The starting design is a nanobody modelled against a DNA methylase adenine-specific domain-containing protein from Fusobacterium, which it holds mainly through CDR3.

Target: MDINKQIDQLIGVTESYKAPEKLLEIVLDYHRLKKVTLEMLKAHNYKMDYDWFHEYFQSEHADRKNNKQDFTPNSIGNLLIRLNRKTEGIIYEPACGTGGIIIQNWNVAREQYGILHFNPNDRLYICEELTDRTIPFLLFNLALRGVNAIVVQCDALTRKAKTFYHVFNENNDFMEISEVSKIEPFHAKKVLGEFGLVYYLDEEKEGEKIE

Starting binder: QVQLVESGGGLVQAGGSLRLSCAVSGRTSSSNAFGWFRQAPGKEREFVATINGGGTTTLYADSVKGRFTISRDTAKNMVFLQMNSLKIEDTALYYCAVLVVAVRLVWSNVGAWDYWGQGTQVTVSS

A model of the two together, with the target as the first chain:
Amino acid sequence: MDINKQIDQLIGVTESYKAPEKLLEIVLDYHRLKKVTLEMLKAHNYKMDYDWFHEYFQSEHADRKNNKQDFTPNSIGNLLIRLNRKTEGIIYEPACGTGGIIIQNWNVAREQYGILHFNPNDRLYICEELTDRTIPFLLFNLALRGVNAIVVQCDALTRKAKTFYHVFNENNDFMEISEVSKIEPFHAKKVLGEFGLVYYLDEEKEGEKIE
Amino acid sequence: QVQLVESGGGLVQAGGSLRLSCAVSGRTSSSNAFGWFRQAPGKEREFVATINGGGTTTLYADSVKGRFTISRDTAKNMVFLQMNSLKIEDTALYYCAVLVVAVRLVWSNVGAWDYWGQGTQVTVSS
């Protein structure tokens, strides 16, 4: 069975290039997200320790090649976040693609603490990614693992942000799928500012309402 | 916009109990957090307690653990602070607040909170 075709069918598209837009609609609708996640888990034999979408993108282009090299760790935000780089606290990834590095961190934490002591509230992932193609898959990968995260669609070098997302596990239960919502830029920037992260808005791209 | 109105403050003897209420109006969601803060005369505003939007997860300042309980009525959009075994040092103006992006790591950070009530005075006498 062609797993890439099965992914397209579960997302509800006939062509893979249409998948990002459709998947974004799904992840922002908690009921649909839960349904698709259960079907995706089944299709991947309930294995959560790797990025299912890495292979999905091999024939279509690795989306990480389209991001600029992001080595501005001396930005003001990076100083504060680096204090908690292990498996607790703030985990900051400025070019995370579909989330492969985040999944590795998540799996190490899950193995380290075991199912009795693995609490979503012990970690906040802050993820920056540029493209419309990758953001929906990043959000899906985060939500299905029940994490808490803020995802910023931005250019990590210029700090120009388009959209802010909150991936939220209300009950602190790693067995639950996180809810995903868009955040009003003002509120998102305030919380991210507490960690020393600064973003600039492009008014033309900021028009999407969250309320 | 979110508006908050505190009530239930007053004068109480040390060792006594008091229950504060906060009526929250406006749009809220399960991804918000709700909190109580306090400011004693001559001091900065300090964290007391936080509860998540669903009412299932809480955080307390060390100085109030075991004595204060935060709770929430989601249907009535109310937040409560039950204060037991009150001490003179609990005397303060108590504020209710809302954190719109409820990141757990900033729950105790006064500067992160988005909306504030006007406060209700609690005075503990000997």

Numbering is sequential along each chain, and residues are the binder's unless marked as the target's. Val101 rests against target His166, Ile183 and His187, Val103 meets a hydrophobic patch around target Leu124 and Ile150, and Asp114 hydrogen-bonds to target His187. CDR2 bonds to target Glu170 and Asn171, while CDR1 touches target Phe168.

All structures and binding outcomes here are computed, not measured. Each mutant is built on and compared with the template, the best design so far.

## Mutant 1

Does Asn52Trp + Gly54His + Val100Tyr gain or lose affinity?

Result: Predicted affinity falls sharply. In the template, Asn52 and Gly54 hydrogen-bond to target Glu170, and Val100 touches target His187. Three larger side chains may crowd these sites, but no reliable bound arrangement emerges to test that idea.

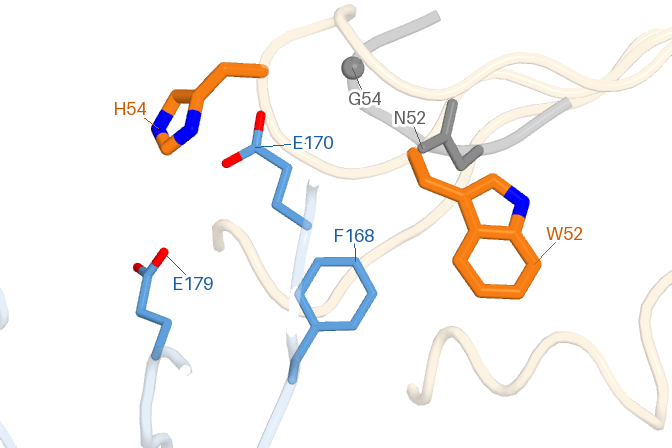
Gly54His and Asn52Trp are shown near target Phe168 and Glu170, with old side chains gray, new ones orange and target residues blue. The close-ups each come from a single predicted structure, whose polar contacts are dashed; the text follows the consensus of the predictions, so the two can differ.

## Mutant 2

Suppose Ser31Lys + Arg104Pro is introduced. What happens to binding?

Result: It is predicted to improve, and this becomes the template. Lys31 keeps serine's contact with target Phe168 and adds a salt bridge to target Glu179. Where arginine lay against only target Asn121, Pro104 also reaches target Leu124 and Asn148. Charge pairing and a snugger, stiffer loop could both contribute.

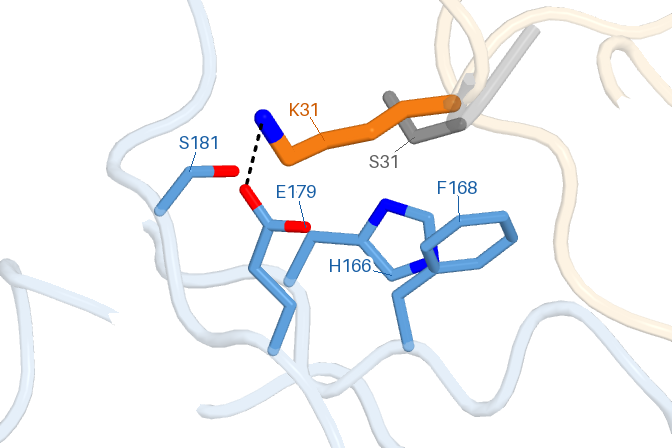
Ser31Lys appears beside target Phe168, Glu179 and Ser181.

## Mutant 3

You need a binder at least as good as the template. Does Val101Leu + Val106Tyr + Ala112His clear that bar?

Result: No, its predicted binding falls short. Leu101 trades target His187 for Val191, and Tyr106 keeps target Phe195 but loses Val191 and Glu194. His112 leaves target Val191 for Lys190 and Glu194. The larger residues may fit this target helix less well.

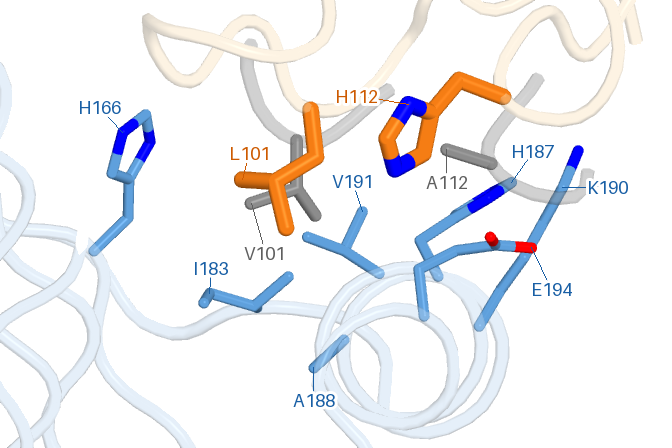
Val101Leu and Ala112His are drawn with target His187, Val191 and Glu194.

## Mutant 4

Does Thr28Ile + Gly53Trp + Leu105His raise or lower affinity?

Result: Computed affinity rises, and all three changes carry forward. His105 preserves leucine's contacts with target Gly89, Ile90 and Arg123, while its polar ring adds hydrogen bonds to the target backbone at Asn121 and Asp122. Positions 28 and 53 make no lasting contact before or after, so His105 is the likeliest contributor, though untested alone.

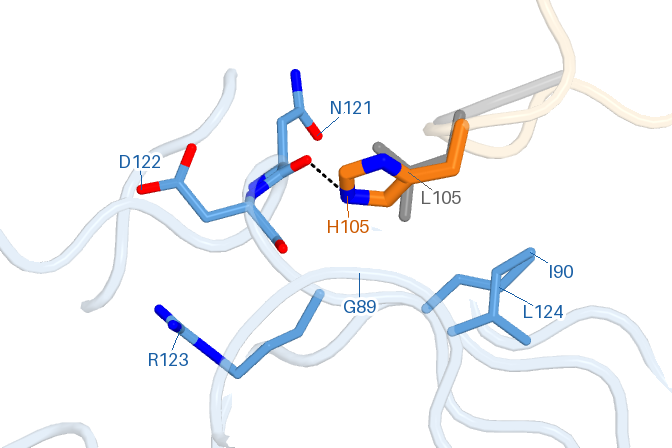
Leu105His sits among target Ile90, Asn121, Asp122 and Arg123.

## Mutant 5

What would Ala112Leu + Trp113Met + Asp114Asn do to binding?

Result: It is expected to weaken greatly. The template's Ala112 rests on target Val191, and Asp114 engages target His187 and Lys190. Added bulk or lost negative charge might disrupt this region, but the modelled complex is too uncertain to say.

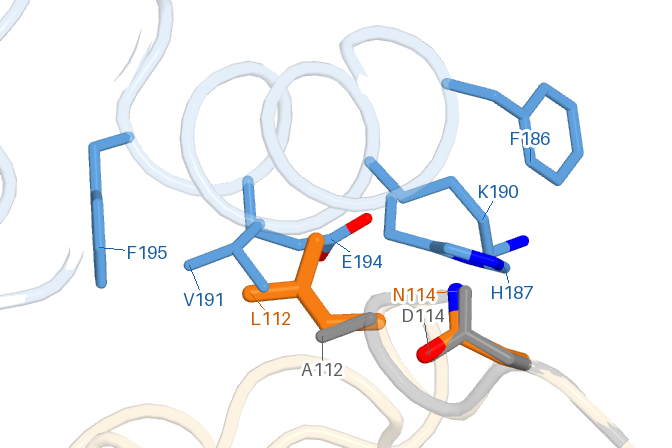
Asp114Asn and Ala112Leu are laid onto the template's pose near target His187, Lys190 and Val191.

## Mutant 6

Does Gly54Tyr + Thr57Glu + Pro104Asp at least match the template?

Result: No, it is predicted to fall far short, with no dependable placement on the target. Removing Pro104 may sacrifice its fit against target Leu124, and Glu57 brings negative charge near target Glu170.

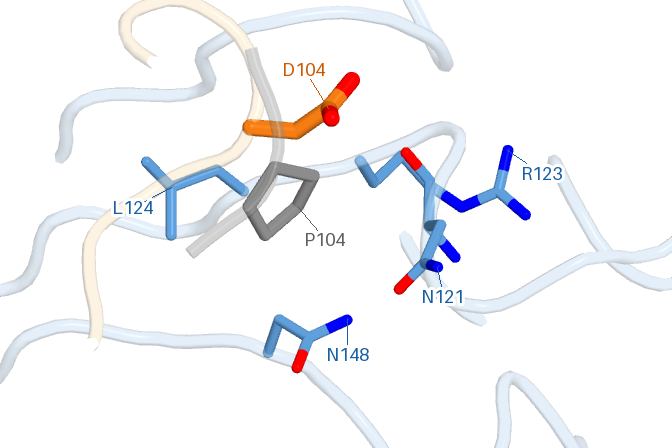
Pro104Asp is overlaid on the template's pose beside target Asn121, Leu124 and Asn148.

## Mutant 7

Is affinity gained or lost with Asn52Thr + Thr57Val + Gly111Ala?

Result: Neither; predicted affinity is conserved, and the template stays. Thr52 loses asparagine's bond to target Glu170, while position 57 remains peripheral. The backbone bond to target Lys190 passes from position 111 to Trp113, perhaps offering some compensation.

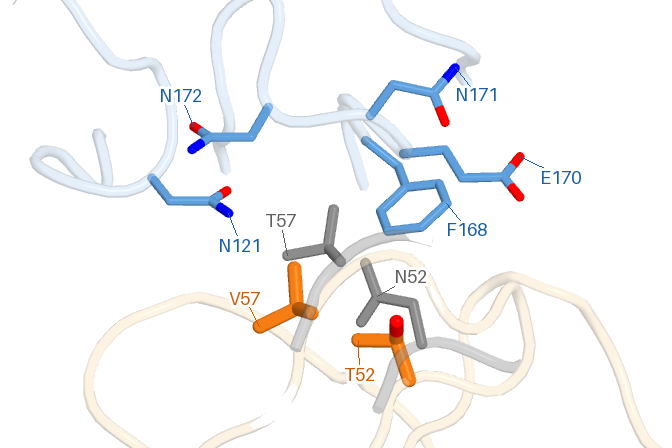
Thr57Val and Asn52Thr appear with target Asn121, Glu170 and Asn172.

## Mutant 8

If the binder takes on Asn52Lys + Val101Leu + Ala102Tyr, how does binding respond?

Result: It weakens in the prediction. Lys52 retains the bond to target Glu170. Leu101 touches more residues but again leaves target His187, and Tyr102 loses alanine's backbone bond to target His166. The extra contacts seem not to repay these losses.

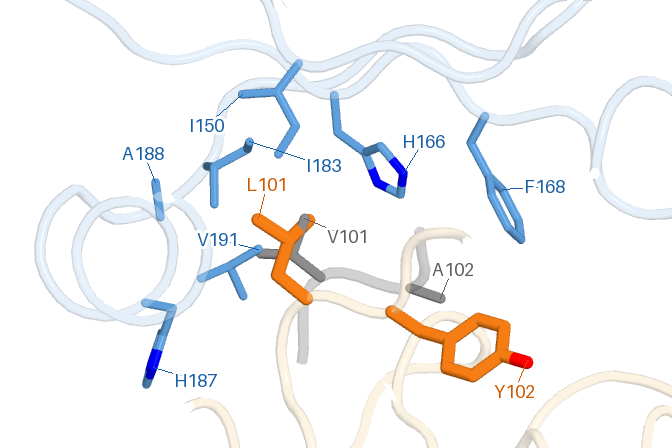
Val101Leu and Ala102Tyr are shown with target His166, Phe168 and His187.

## Mutant 9

Is Lys31Thr + Pro104Phe at least as good as the template?

Result: No, modelled binding is weaker. Short, neutral Thr31 cannot keep the salt bridge to target Glu179, and Phe104 loses proline's contacts with target Leu124 and Asn148. This undoes contacts gained in mutant 2, supporting their value without separating the two positions.

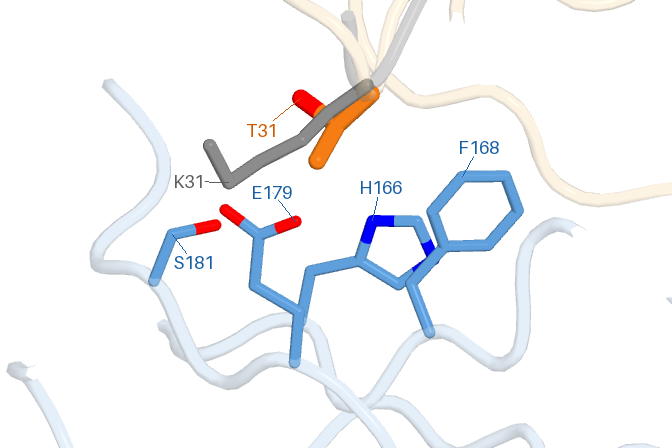
Lys31Thr is drawn beside target Phe168, Glu179 and Ser181.

## Mutant 10

Does Val103Met + Asn109Tyr + Asp114Asn increase or decrease affinity?

Result: Predicted affinity drops steeply, and no trustworthy complex emerges. Methionine may overfill Val103's place against target Leu124 and Ile150. The other changes alter the hydrogen-bond partners of target Glu194 and His187, so blame cannot be assigned.

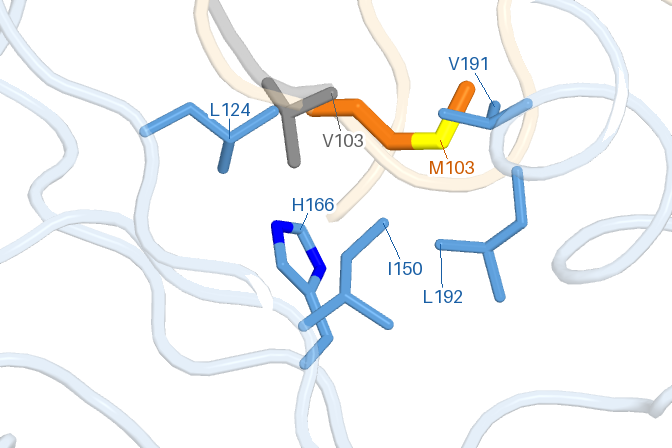
Val103Met is placed on the template's pose near target Leu124, Ile150 and Val191.

## Mutant 11

Suppose the changes are Lys31Arg + Val106Asp + Ala112Trp. How does binding fare?

Result: It is predicted to be much weaker. Arg31 lacks lysine's salt bridge here, and Trp112 spreads from target Val191 onto Glu194 and Phe195. Asp106 loses valine's hold on those last two residues, plausibly because a carboxylate suits neither an acidic nor an aromatic neighbor.

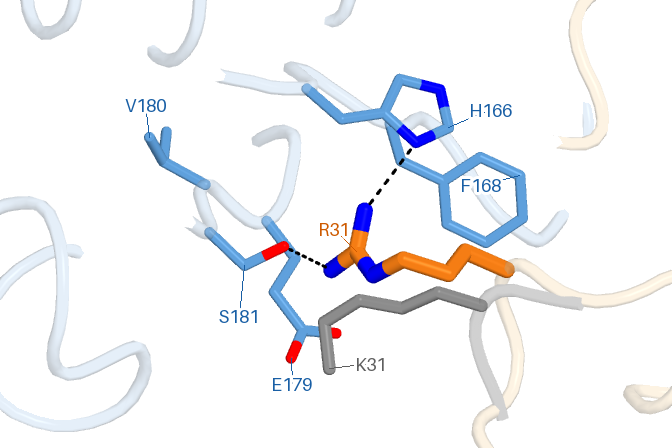
Lys31Arg appears near target Phe168, Glu179 and Ser181.

## Mutant 12

Does Ala112Val + Asp114Asn meet the template's standard?

Result: No, computed binding is far poorer, with no credible pose. All three mutants containing Asp114Asn share this fate, suggesting that negative charge matters beside target His187 and Lys190. That change never occurs alone, however, and Val112 could also crowd target Val191.

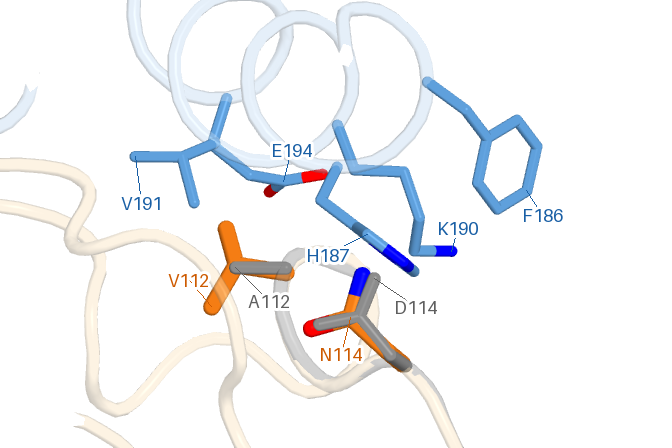
Ala112Val and Asp114Asn are superimposed on the template's pose by target His187, Lys190 and Val191.

## Mutant 13

Does Gly54Ser + Ala102Pro + Val110Thr gain or lose affinity?

Result: It gains predicted affinity and becomes the template. Where glycine only grazed target Glu170, Ser54 hydrogen-bonds to both it and target Asn171, and Asn52 and Trp53 add bonds nearby. Pro102 keeps the backbone bond to target His166 while settling its ring against target His166 and Phe168. Either site could explain the gain; position 110 has no stable contact before or after.

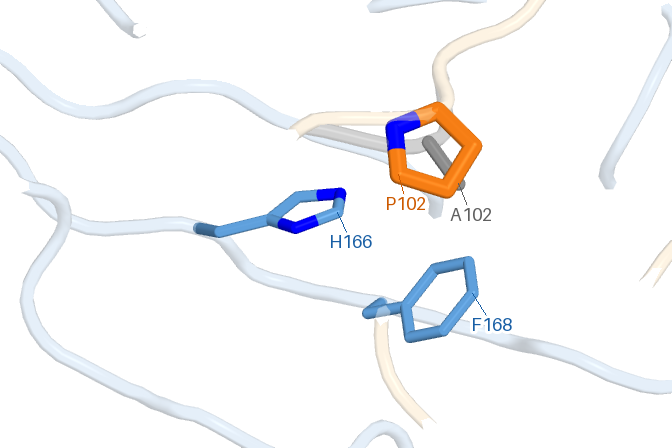
Ala102Pro is shown against target His166 and Phe168.

## Mutant 14

What happens to binding with Ser54Glu + Pro102Leu?

Result: It is expected to weaken severely. Glu54 replaces serine's hydrogen bonds with a probably repulsive charge beside target Glu170, and Asn52 loses its bonds there too. Leu102 keeps the backbone bond to target His166 but no longer nestles against that residue.

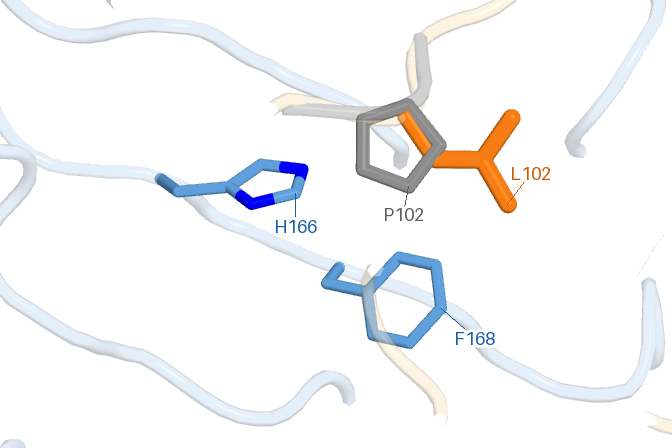
Pro102Leu is drawn with target His166 and Phe168.

## Mutant 15

Can Asn52Arg + Ser54Ala + Val101Ile equal or beat the template?

Result: No, its predicted affinity is lower. Ala54 lacks the hydroxyl that bonds to target Glu170 and Asn171, and Arg52 hydrogen-bonds only to the target backbone. Ile101 adds contact with target Ala188, apparently too little to offset the thinner polar network.

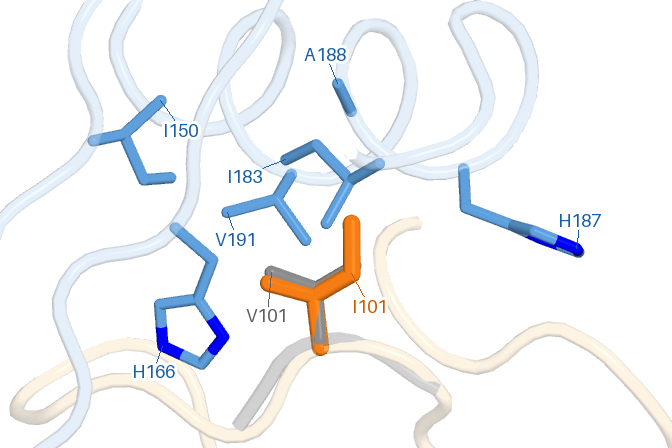
Val101Ile sits among target His166, Ile183, His187 and Ala188.

## Mutant 16

Does affinity rise or fall with Lys31Arg + Asn109Lys?

Result: Neither; computed affinity is about the same, so the template remains. Arg31 preserves the salt bridge to target Glu179 and adds a hydrogen bond to target Ser181. Lys109 still touches target Glu194 but loses asparagine's hydrogen bond. These effects may be small or may cancel.

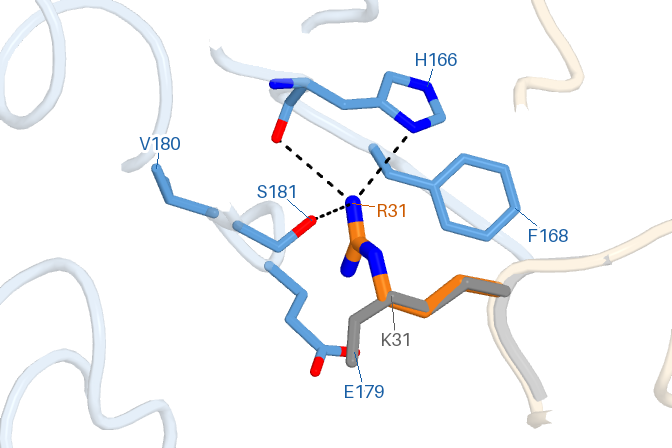
Lys31Arg is pictured with target Phe168, Glu179 and Ser181.

## Mutant 17

Imagine introducing Lys31Arg + Ser54Arg + Ala112Asn. What becomes of binding?

Result: It is predicted to deteriorate greatly. Arg31 makes the same contacts as in mutant 16, pointing suspicion elsewhere. Arg54 exchanges serine's side-chain hydrogen bonds for a salt bridge to target Glu170. Asn112 shifts from target Val191 to Glu194, which Val106 no longer touches. The contacts do not fully explain so large a loss.

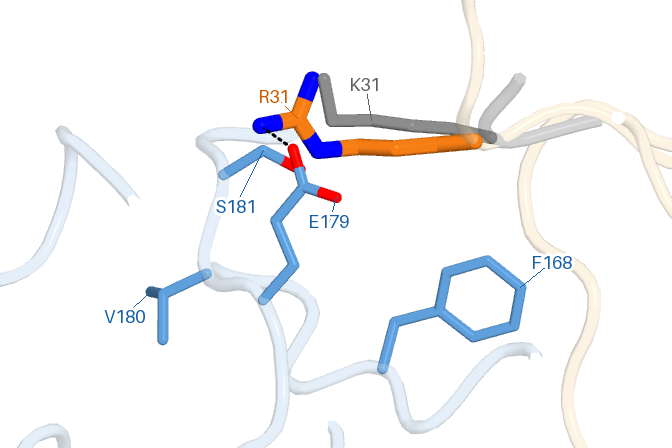
Lys31Arg appears alongside target Phe168, Glu179 and Ser181.

## Mutant 18

Does Ser54Ala + Val101Ile hold its own against the template?

Result: No, modelled binding declines. Ala54 keeps a backbone bond to target Glu170 but loses serine's side-chain bonds. Ile101 retains valine's contacts and adds target Val191. The missing hydroxyl seems the likelier cause, although these two changes are never separated.

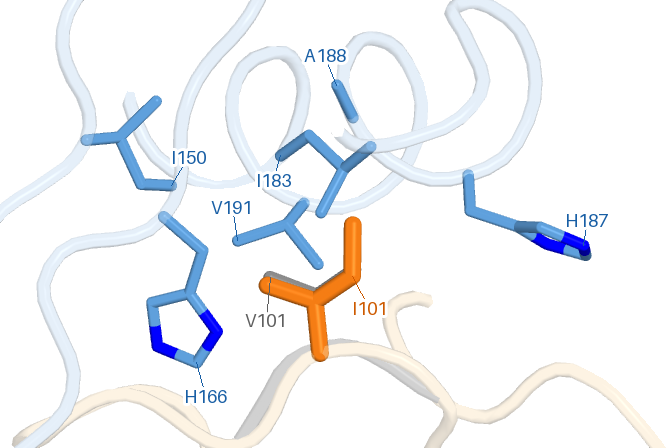
Val101Ile is shown with target His166, Ile183, His187 and Val191.

## The final design

Mutant 13 is the overall best, with a confidently modelled interface and far better predicted binding than the start. It carries Thr28Ile + Ser31Lys + Gly53Trp + Gly54Ser + Ala102Pro + Arg104Pro + Leu105His + Val110Thr.

Final binder: QVQLVESGGGLVQAGGSLRLSCAVSGRISSKNAFGWFRQAPGKEREFVATINWSGTTTLYADSVKGRFTISRDTAKNMVFLQMNSLKIEDTALYYCAVLVVPVPHVWSNTGAWDYWGQGTQVTVSS

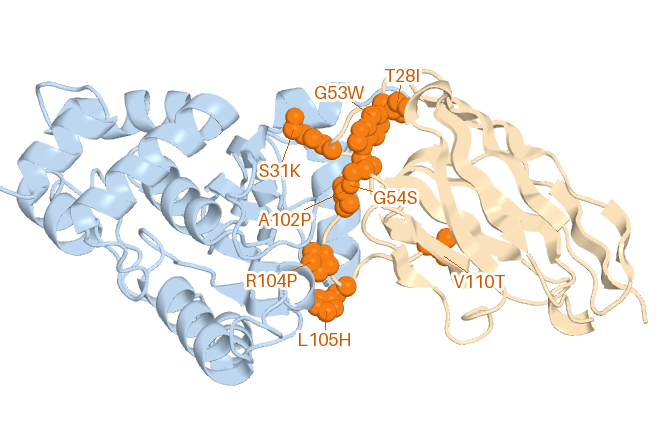
The final complex shows the target in pale blue, the binder in pale orange and the side chains that differ from the start as orange spheres.

## What this target wants

Because the changes come in groups, individual preferences are inferences. The predictions favor compact, nonpolar residues through the center of CDR3: Val101 and Pro102 against target His166, Val103 and Pro104 around target Leu124, and Val106 on target Phe195.

Around that core, they favor matched polar partners: a positive residue at 31 for target Glu179, a small hydroxyl-bearing residue at 54 for target Glu170 and Asn171, histidine at 105 for the target backbone near Asp122, and aspartate at 114 beside target His187.

They argue against acidic residues at 54, 104 or 106, larger side chains at 101 through 103, anything bigger than alanine at 112, and neutralizing Asp114.